The target is a VapC family toxin of a type II toxin-antitoxin system, from unclassified Spirochaetota.

Target sequence: MKALDTNIIIRFLVNDDRKQGEAVKTLFIKAERRGESFFISNTVLLETIYVLDSVYEYDRQEILNALELMSMMKILVFENPVVVHDLIRSGRKSTVELEDLLVGLIAREHGCETTITFDKKAAASKLFEMLR

Starting minibinder sequence: SEIAEALEEIIEETLELLEEAIETKGDALAYYFEAMEKFDDRAAEVGDDDDPETQKAKKAAKKKLVAKIMIILIEAFLNGKDDKAAHELR

Predicted structure:
Amino acid sequence: MKALDTNIIIRFLVNDDRKQGEAVKTLFIKAERRGESFFISNTVLLETIYVLDSVYEYDRQEILNALELMSMMKILVFENPVVVHDLIRSGRKSTVELEDLLVGLIAREHGCETTITFDKKAAASKLFEMLR
Amino acid sequence: SEIAEALEEIIEETLELLEEAIETKGDALAYYFEAMEKFDDRAAEVGDDDDPETQKAKKAAKKKLVAKIMIILIEAFLNGKDDKAAHELR
């Protein structure tokens, strides 16, 4: 099993380069035909969210829709599938930044009670607690 | 603008073809790529590729198309889980 870097995912989601888009199509269609999959790390997931927001100016719902579509693709294997599912669900119900939700959800999946932060906005989520 | 209106028409035609293809319940990934290819081919005939405003309009139209396709594919996947069974499980 091979992993995907953020730029492969961005070309798939944004499709703003015809040559690279065709290369990604070939890669993904071959994997689907062969019943193969690609690994997506939490680091790549976090970077994907950041790039969609900061570089491509996707709004929150567009980012969540992109993540939900990816979660339905059999050729993609996430480091923590439960975290991805919880991120999408919590992200649609909350105004907390998606990056913060992802940080907190990863920590909880690893058995942490909370994530300590100075960020008052992140601490609106029960995933976090303020440091005084 | 006339370019923006032409691109909007191409978006609508692409989405109609995608929705029709979904009735076959084929490979969602193949439908995504097919829609992208059809848009790119049709959009290539619009305006002057050397014009920066045309390039900007095509990028904006492509982003709009992708956003709509994602919603359609998500809904098609959820409907494939049999809405009648979901009613009974409630």

All structures and binding changes described here are computed predictions, not lab measurements.

## Glu37 and Leu73

How is binding strength affected when the binder gets arginine in place of Glu37 and isoleucine in place of Leu73? Predicted strength decreases, so the starting sequence remains the working design, the one each new edit builds on.

Glu37, on the binder's second helix, forms a salt bridge with target Lys25. Arginine reverses the charge, loses the bridge and only grazes target Glu22. On the third helix, Ile73 rests against target Leu69 as leucine did. The lost bridge is a plausible cause, though the two edits are not separated.

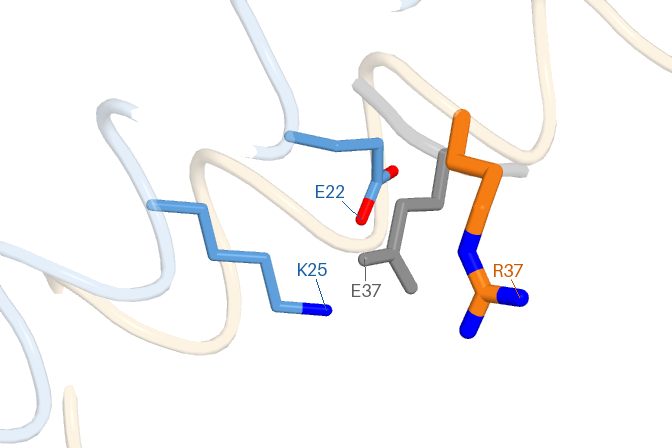
Arginine in place of Glu37 near target Glu22 and Lys25, with the old side chain gray, the new one orange and target residues blue. Here and below, any dashes link polar atoms that lie close in one sampled model; the discussion ignores those that don't recur across predictions.

## Val66

What does isoleucine in place of Val66 do to the interaction? It tightens the modelled interaction, and the edit is kept.

Valine, on the third helix, only just reaches target Leu13, Val14 and Tyr58. Isoleucine is one carbon larger and settles against Val14, probably filling a small hydrophobic gap. Binder Lys63 also gains a salt bridge with target Glu62.

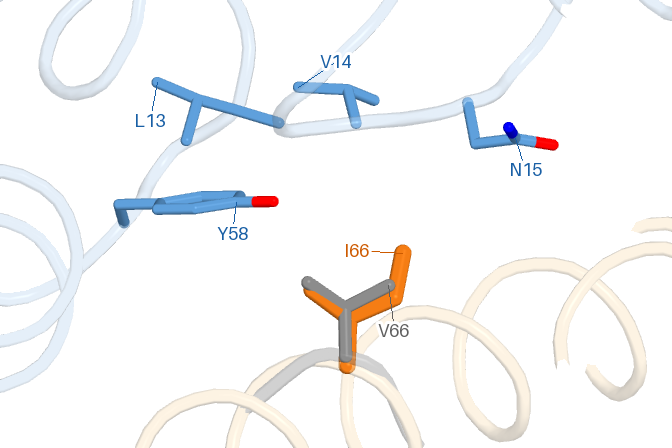
Isoleucine in place of Val66, with target Leu13, Val14, Asn15 and Tyr58.

## Lys63

Is the variant with glutamate in place of Lys63 worse at binding than the working design? Yes, it is predicted to be far worse, and lysine stays.

Lys63 hydrogen bonds to the backbone of target Glu57, lies against Tyr58 and pairs with Glu62. The variant cannot be placed reliably on the target, so its contacts are unknown. Repulsion between the new acid and this acidic patch is a reasonable inference.

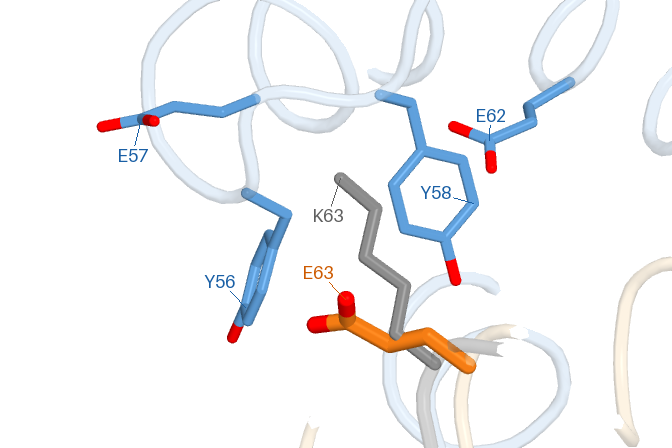
Glutamate in place of Lys63, with target Tyr56, Glu57, Tyr58 and Glu62.

## Ile74

If we put tyrosine in place of Ile74, do we lose affinity? Yes, predicted affinity falls, and the edit is dropped.

From the third helix, isoleucine nestles among target Asn65, Glu68, Leu69 and Met72. Tyrosine keeps only Glu68 and Met72. A compact, branched side chain seems to fit this helical surface better than a long, flat ring.

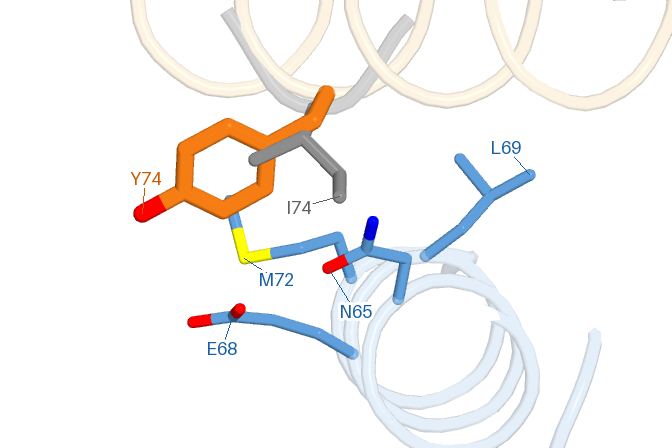
Tyrosine in place of Ile74, with target Asn65, Glu68, Leu69 and Met72.

## Met36 and Lys62

Which binds more tightly, the working design or a variant with leucine in place of Met36 and arginine in place of Lys62? The working design does, by a wide predicted margin, so neither edit is kept.

These positions meet target Asn15 from different helices, and both new residues still touch it. Arginine keeps lysine's hydrogen bond to the Asn15 backbone but loses the one to its side chain. Binder Lys63 also loses its bonds to target Glu57 and Glu62, and binder Ile66 slips off target Val14. The edits may disturb a closely fitted region, though neither can be blamed alone.

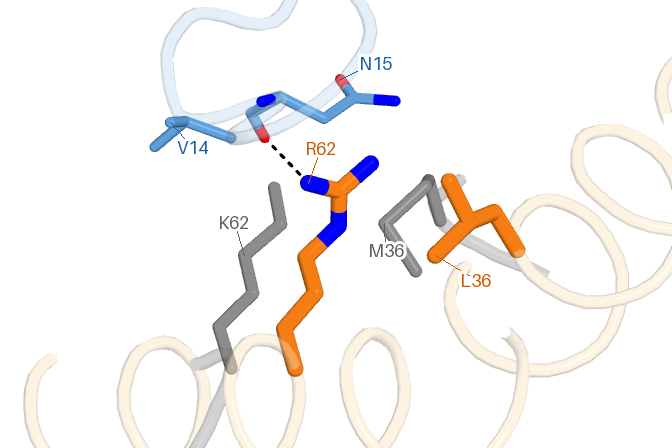
Arginine in place of Lys62 and leucine in place of Met36, with target Val14 and Asn15.

## Asp27

Does phenylalanine in place of Asp27 weaken or strengthen binding? It strengthens predicted binding and joins the working design.

Asp27 sits in a binder loop, close to the like charge of target Glu32. Phenylalanine makes no lasting target contact, so the benefit probably comes from removing that repulsion. Nearby, binder Leu29 gains a hydrogen bond from its backbone to Glu32 and trades contact with target Ile29 for Ile75.

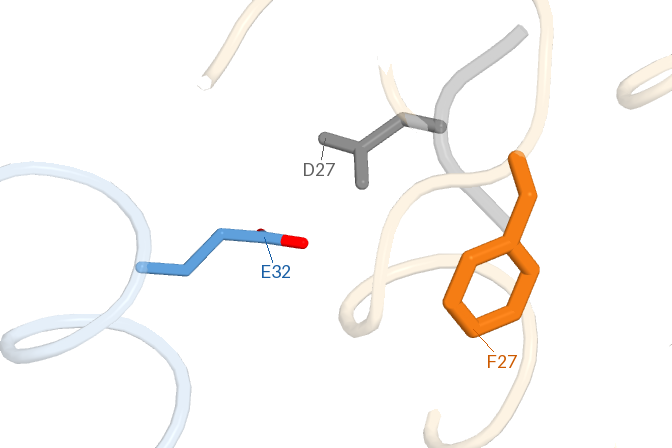
Phenylalanine in place of Asp27, with target Glu32.

## Lys62

What impact does glutamate in place of Lys62 have on binding strength? Computed strength decreases sharply, so lysine is retained.

Lysine lies along target Asn15 and hydrogen bonds to both its backbone and its side chain. Glutamate manages only the side-chain bond. Being shorter, negative and unable to donate a hydrogen bond, it appears poorly suited to holding this target loop.

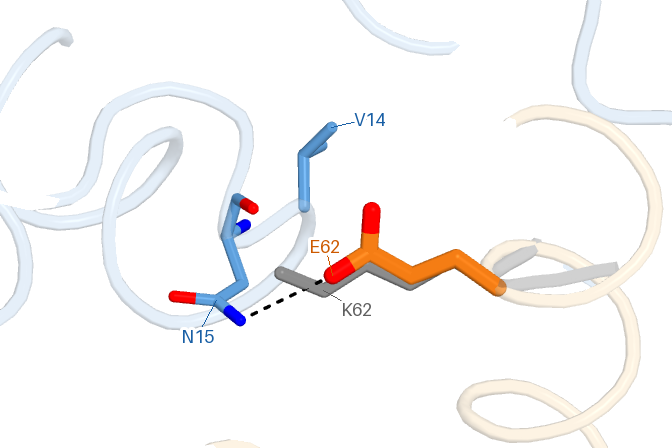
Glutamate in place of Lys62, with target Val14 and Asn15.

## Leu78

What happens to the interaction with lysine in place of Leu78? Nothing notable: the predicted interaction holds, and the working design keeps leucine.

This third-helix position touches target Met72 with either residue, and lysine adds a salt bridge to target Glu68. An exposed bridge often earns little because both charges are already well served by water, which may be the case here.

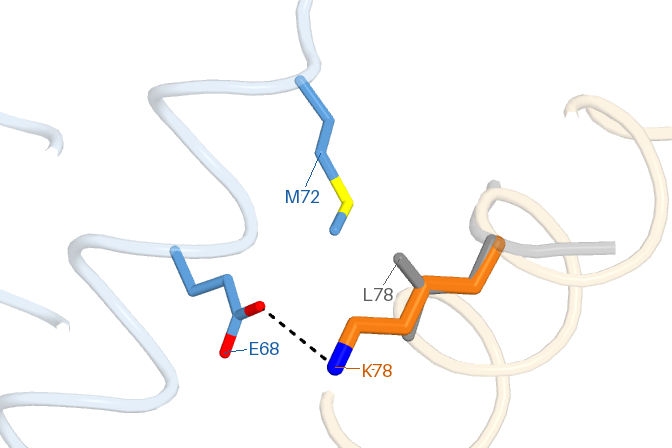
Lysine in place of Leu78, with target Glu68 and Met72.

## Leu73

Does a variant with glycine in place of Leu73 bind worse than the working design? No, they are predicted to be comparable, and the edit is not adopted.

Removing the side chain leaves only a glancing contact with target Leu69. Meanwhile, binder Leu29 picks up target Met73, and binder Met70 picks up target Asn65. Either these contacts compensate or Leu73 contributes little to begin with.

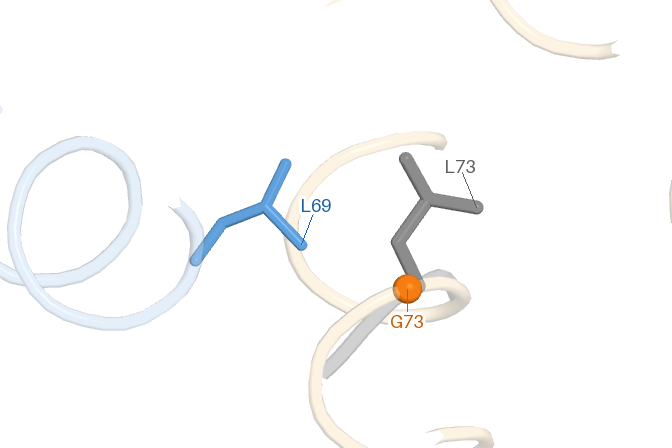
Glycine in place of Leu73, with target Leu69.

## His87

Does aspartate in place of His87 cost affinity? No, predicted affinity is kept, but with no gain histidine stays.

Position 87 lies near the end of the third helix, where neither residue holds a contact with the target. That probably explains why the added charge matters so little.

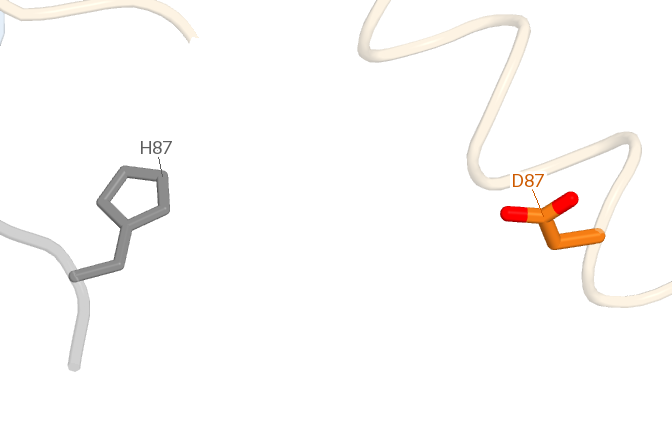
Aspartate in place of His87, with the old binder laid onto the new pose and no target residue near enough to draw.

## His87 again

Which holds the target more tightly, the variant with glutamine in place of His87 or the working design? Neither: they look equivalent in the prediction, and the working design is unchanged.

Glutamine also finds no steady partner on the target. A neutral and an acidic replacement agree, suggesting that this position has little say in the interface.

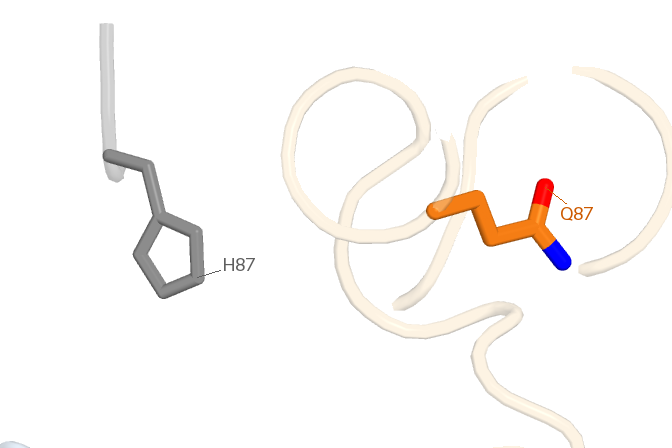
Glutamine in place of His87, with the old binder laid onto the new pose and no target residue near enough to draw.

## Ile71 and Phe77

Do proline in place of Ile71 and isoleucine in place of Phe77 weaken or strengthen binding? Together they strengthen modelled binding, and both are carried forward.

Both sit on the third helix. Position 71 just brushes target Asn65 before and after, while Ile77 keeps phenylalanine's contact with target Met72 but not with Leu69. On the second helix, binder Tyr32 gains a hydrogen bond to the backbone of target Leu13, and binder Leu29 moves from target Glu32 and Ile75 to Ile29 and Met73.

The local contacts do not explain the gain. Proline tends to bend or break helices, so the pair may reseat the binder, but the credit cannot be divided.

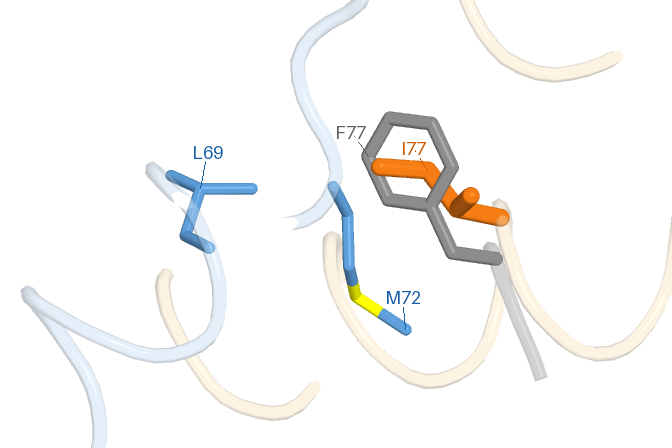
Isoleucine in place of Phe77, with target Leu69 and Met72.

## Met36 and Met70

How does binding strength respond to phenylalanine in place of Met36 and alanine in place of Met70? It is predicted to drop steeply, and both methionines stay.

Phe36 still touches target Asn15. Ala70, on the third helix, meets target Asn65 but gives up methionine's contact with Leu69, and binder Tyr32 loses its bond to target Leu13. Lost hydrophobic packing at 70, a stiff ring at 36, or both could be responsible.

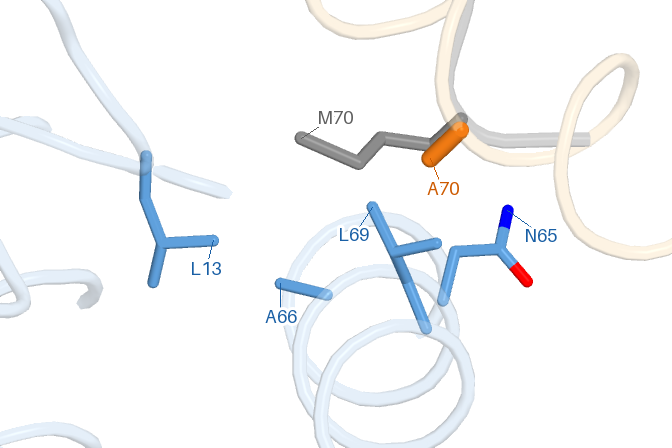
Alanine in place of Met70, with target Leu13, Asn65, Ala66 and Leu69.

## Phe33

What does isoleucine in place of Phe33 do to the interaction? It greatly loosens the computed interaction and is discarded.

From the second helix, the ring spans target Phe12, Val24, Lys25, Phe28 and Ile29. Isoleucine reaches only Phe12 and Lys25. Binder Leu29 also loses its packing against Phe12, and binder Tyr32 its hydrogen bond to that residue's backbone. Hydrophobic character alone seems insufficient for a patch this broad.

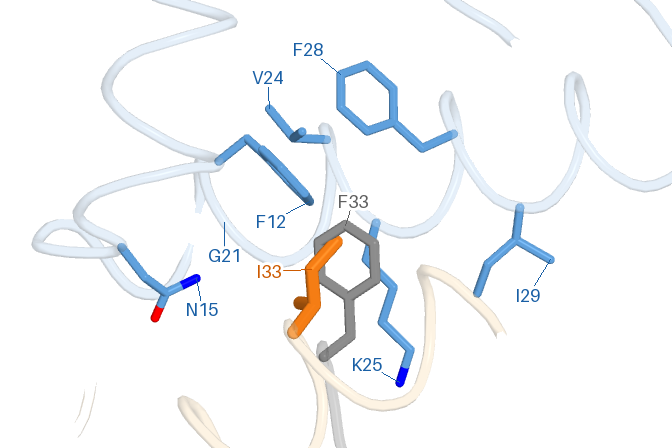
Isoleucine in place of Phe33, with target residues including Phe12, Val24, Lys25, Phe28 and Ile29.

## Asp40

Is a variant with glutamate in place of Asp40 a poorer binder than the working design? Yes, it is expected to bind less well, so aspartate remains.

Asp40, on the second helix, lightly touches target Asn15 and Arg18, while glutamate has no stable contact. Binder Lys62 loses its hydrogen bond to the Asn15 side chain, and binder Leu29 shifts off target Phe28 and Ile29. With the charge unchanged, the extra length may be unsettling the fit.

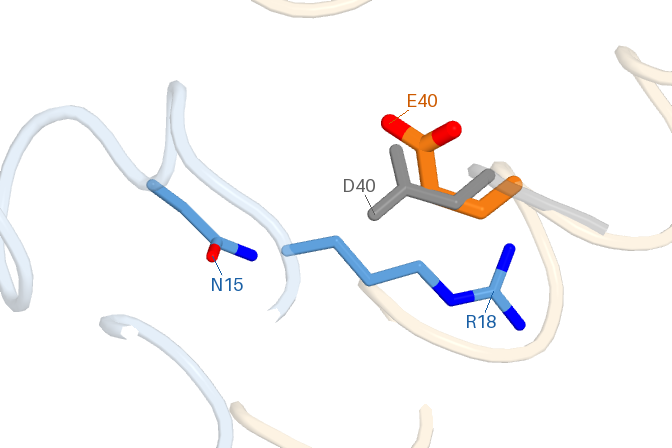
Glutamate in place of Asp40, with target Asn15 and Arg18.

## Phe33 and Ile66

If we put aspartate in place of Phe33 and threonine in place of Ile66, do we lose affinity? Yes, predicted affinity falls a long way, and neither edit survives.

No dependable bound arrangement emerges, so there are no new contacts to inspect. Both edits put polar groups where hydrophobic ones met the target, around Phe12 and Phe28 for one and at Val14 for the other. Burying those groups is probably costly, although their separate shares are unknown.

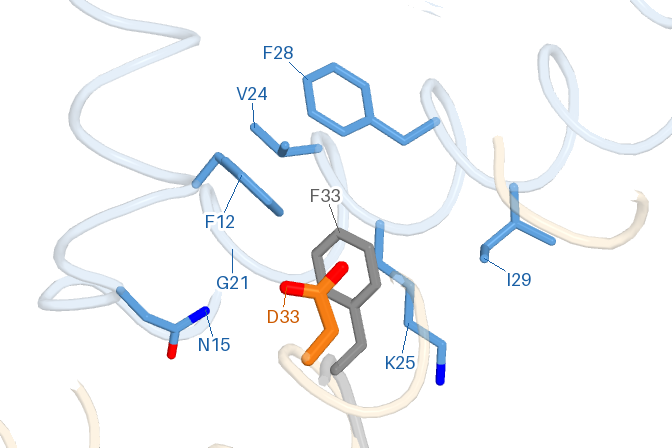
Aspartate in place of Phe33, with the variant laid onto the earlier design's pose near target Phe12, Val24, Lys25, Phe28 and Ile29.

## Lys63 again

Between the working design and a variant with arginine in place of Lys63, which binds more tightly? Neither has a predicted edge, so lysine stays.

In the current working design, Lys63 hydrogen bonds to the backbones of target Tyr56 and Glu57 and leans on Tyr58. Arginine does the same and adds a salt bridge with target Glu62. Given the earlier glutamate result, a long, positive side chain appears to be what matters.

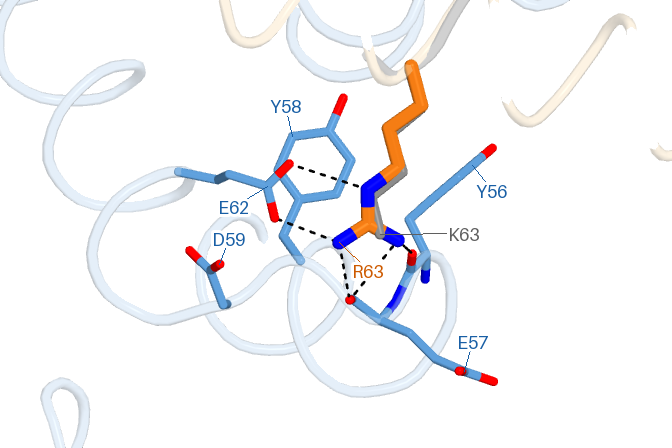
Arginine in place of Lys63, with target Tyr56, Glu57, Tyr58, Asp59 and Glu62.

## Leu29

Does asparagine in place of Leu29 weaken or strengthen binding? It weakens predicted binding, and leucine is kept.

Early in the second helix, leucine sits among target Phe12, Phe28, Ile29 and Met73. Asparagine leaves this hydrophobic cluster and hydrogen bonds to target Glu32 through both backbone and side chain. The new bonds apparently do not repay the lost packing.

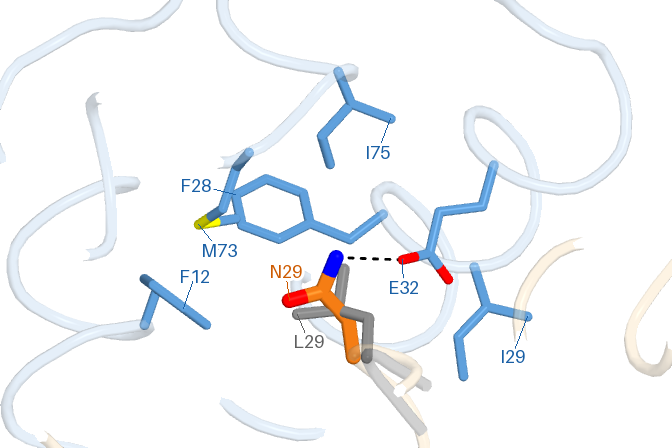
Asparagine in place of Leu29, with target Phe12, Phe28, Ile29, Glu32, Met73 and Ile75.

## The resulting design

The best design carries phenylalanine in place of Asp27, isoleucine in place of Val66, proline in place of Ile71 and isoleucine in place of Phe77. It is predicted to bind far better than the starting design, with a confidently modelled interface.

Final sequence: SEIAEALEEIIEETLELLEEAIETKGFALAYYFEAMEKFDDRAAEVGDDDDPETQKAKKAAKKKLIAKIMPILIEAILNGKDDKAAHELR

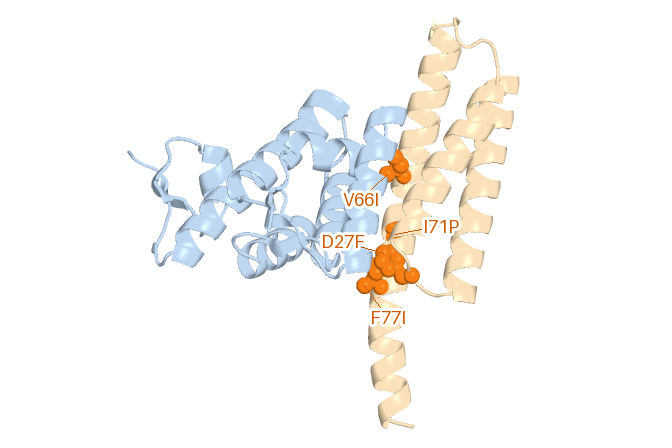
The whole final complex, with the target pale blue, the binder pale orange and side chains that differ from the start as orange spheres.

## What this target wants

The predictions favor well-fitted hydrophobic side chains on two binder helices. On the second, Phe33 and Leu29 cover the patch around target Phe12 and Phe28, while binder Tyr32 bonds to the target backbone. On the third, Ile66 meets target Val14, and binder Met70 and Ile74 cover target Leu69. Binder Ile77 and Leu78 rest on target Met72, though the gain with Ile77 is seen only alongside Pro71.

Among polar contacts, they favor lysine at 62 to hold target Asn15, with binder Met36 and the short Asp40 nearby, and lysine or arginine at 63 for the target loop around Glu57. Binder Glu37 and Asp41 supply salt bridges to target Lys25 and Arg18, respectively. Binder positions 73, 78 and 87 tolerate the single edits tried.

The predictions argue against acids at binder positions 27, 62 and 63, a smaller side chain at 33, a polar one at 29 and a bulky ring at 74. They reward preserving hydrophobic fit and relieving charge repulsion more than adding another salt bridge.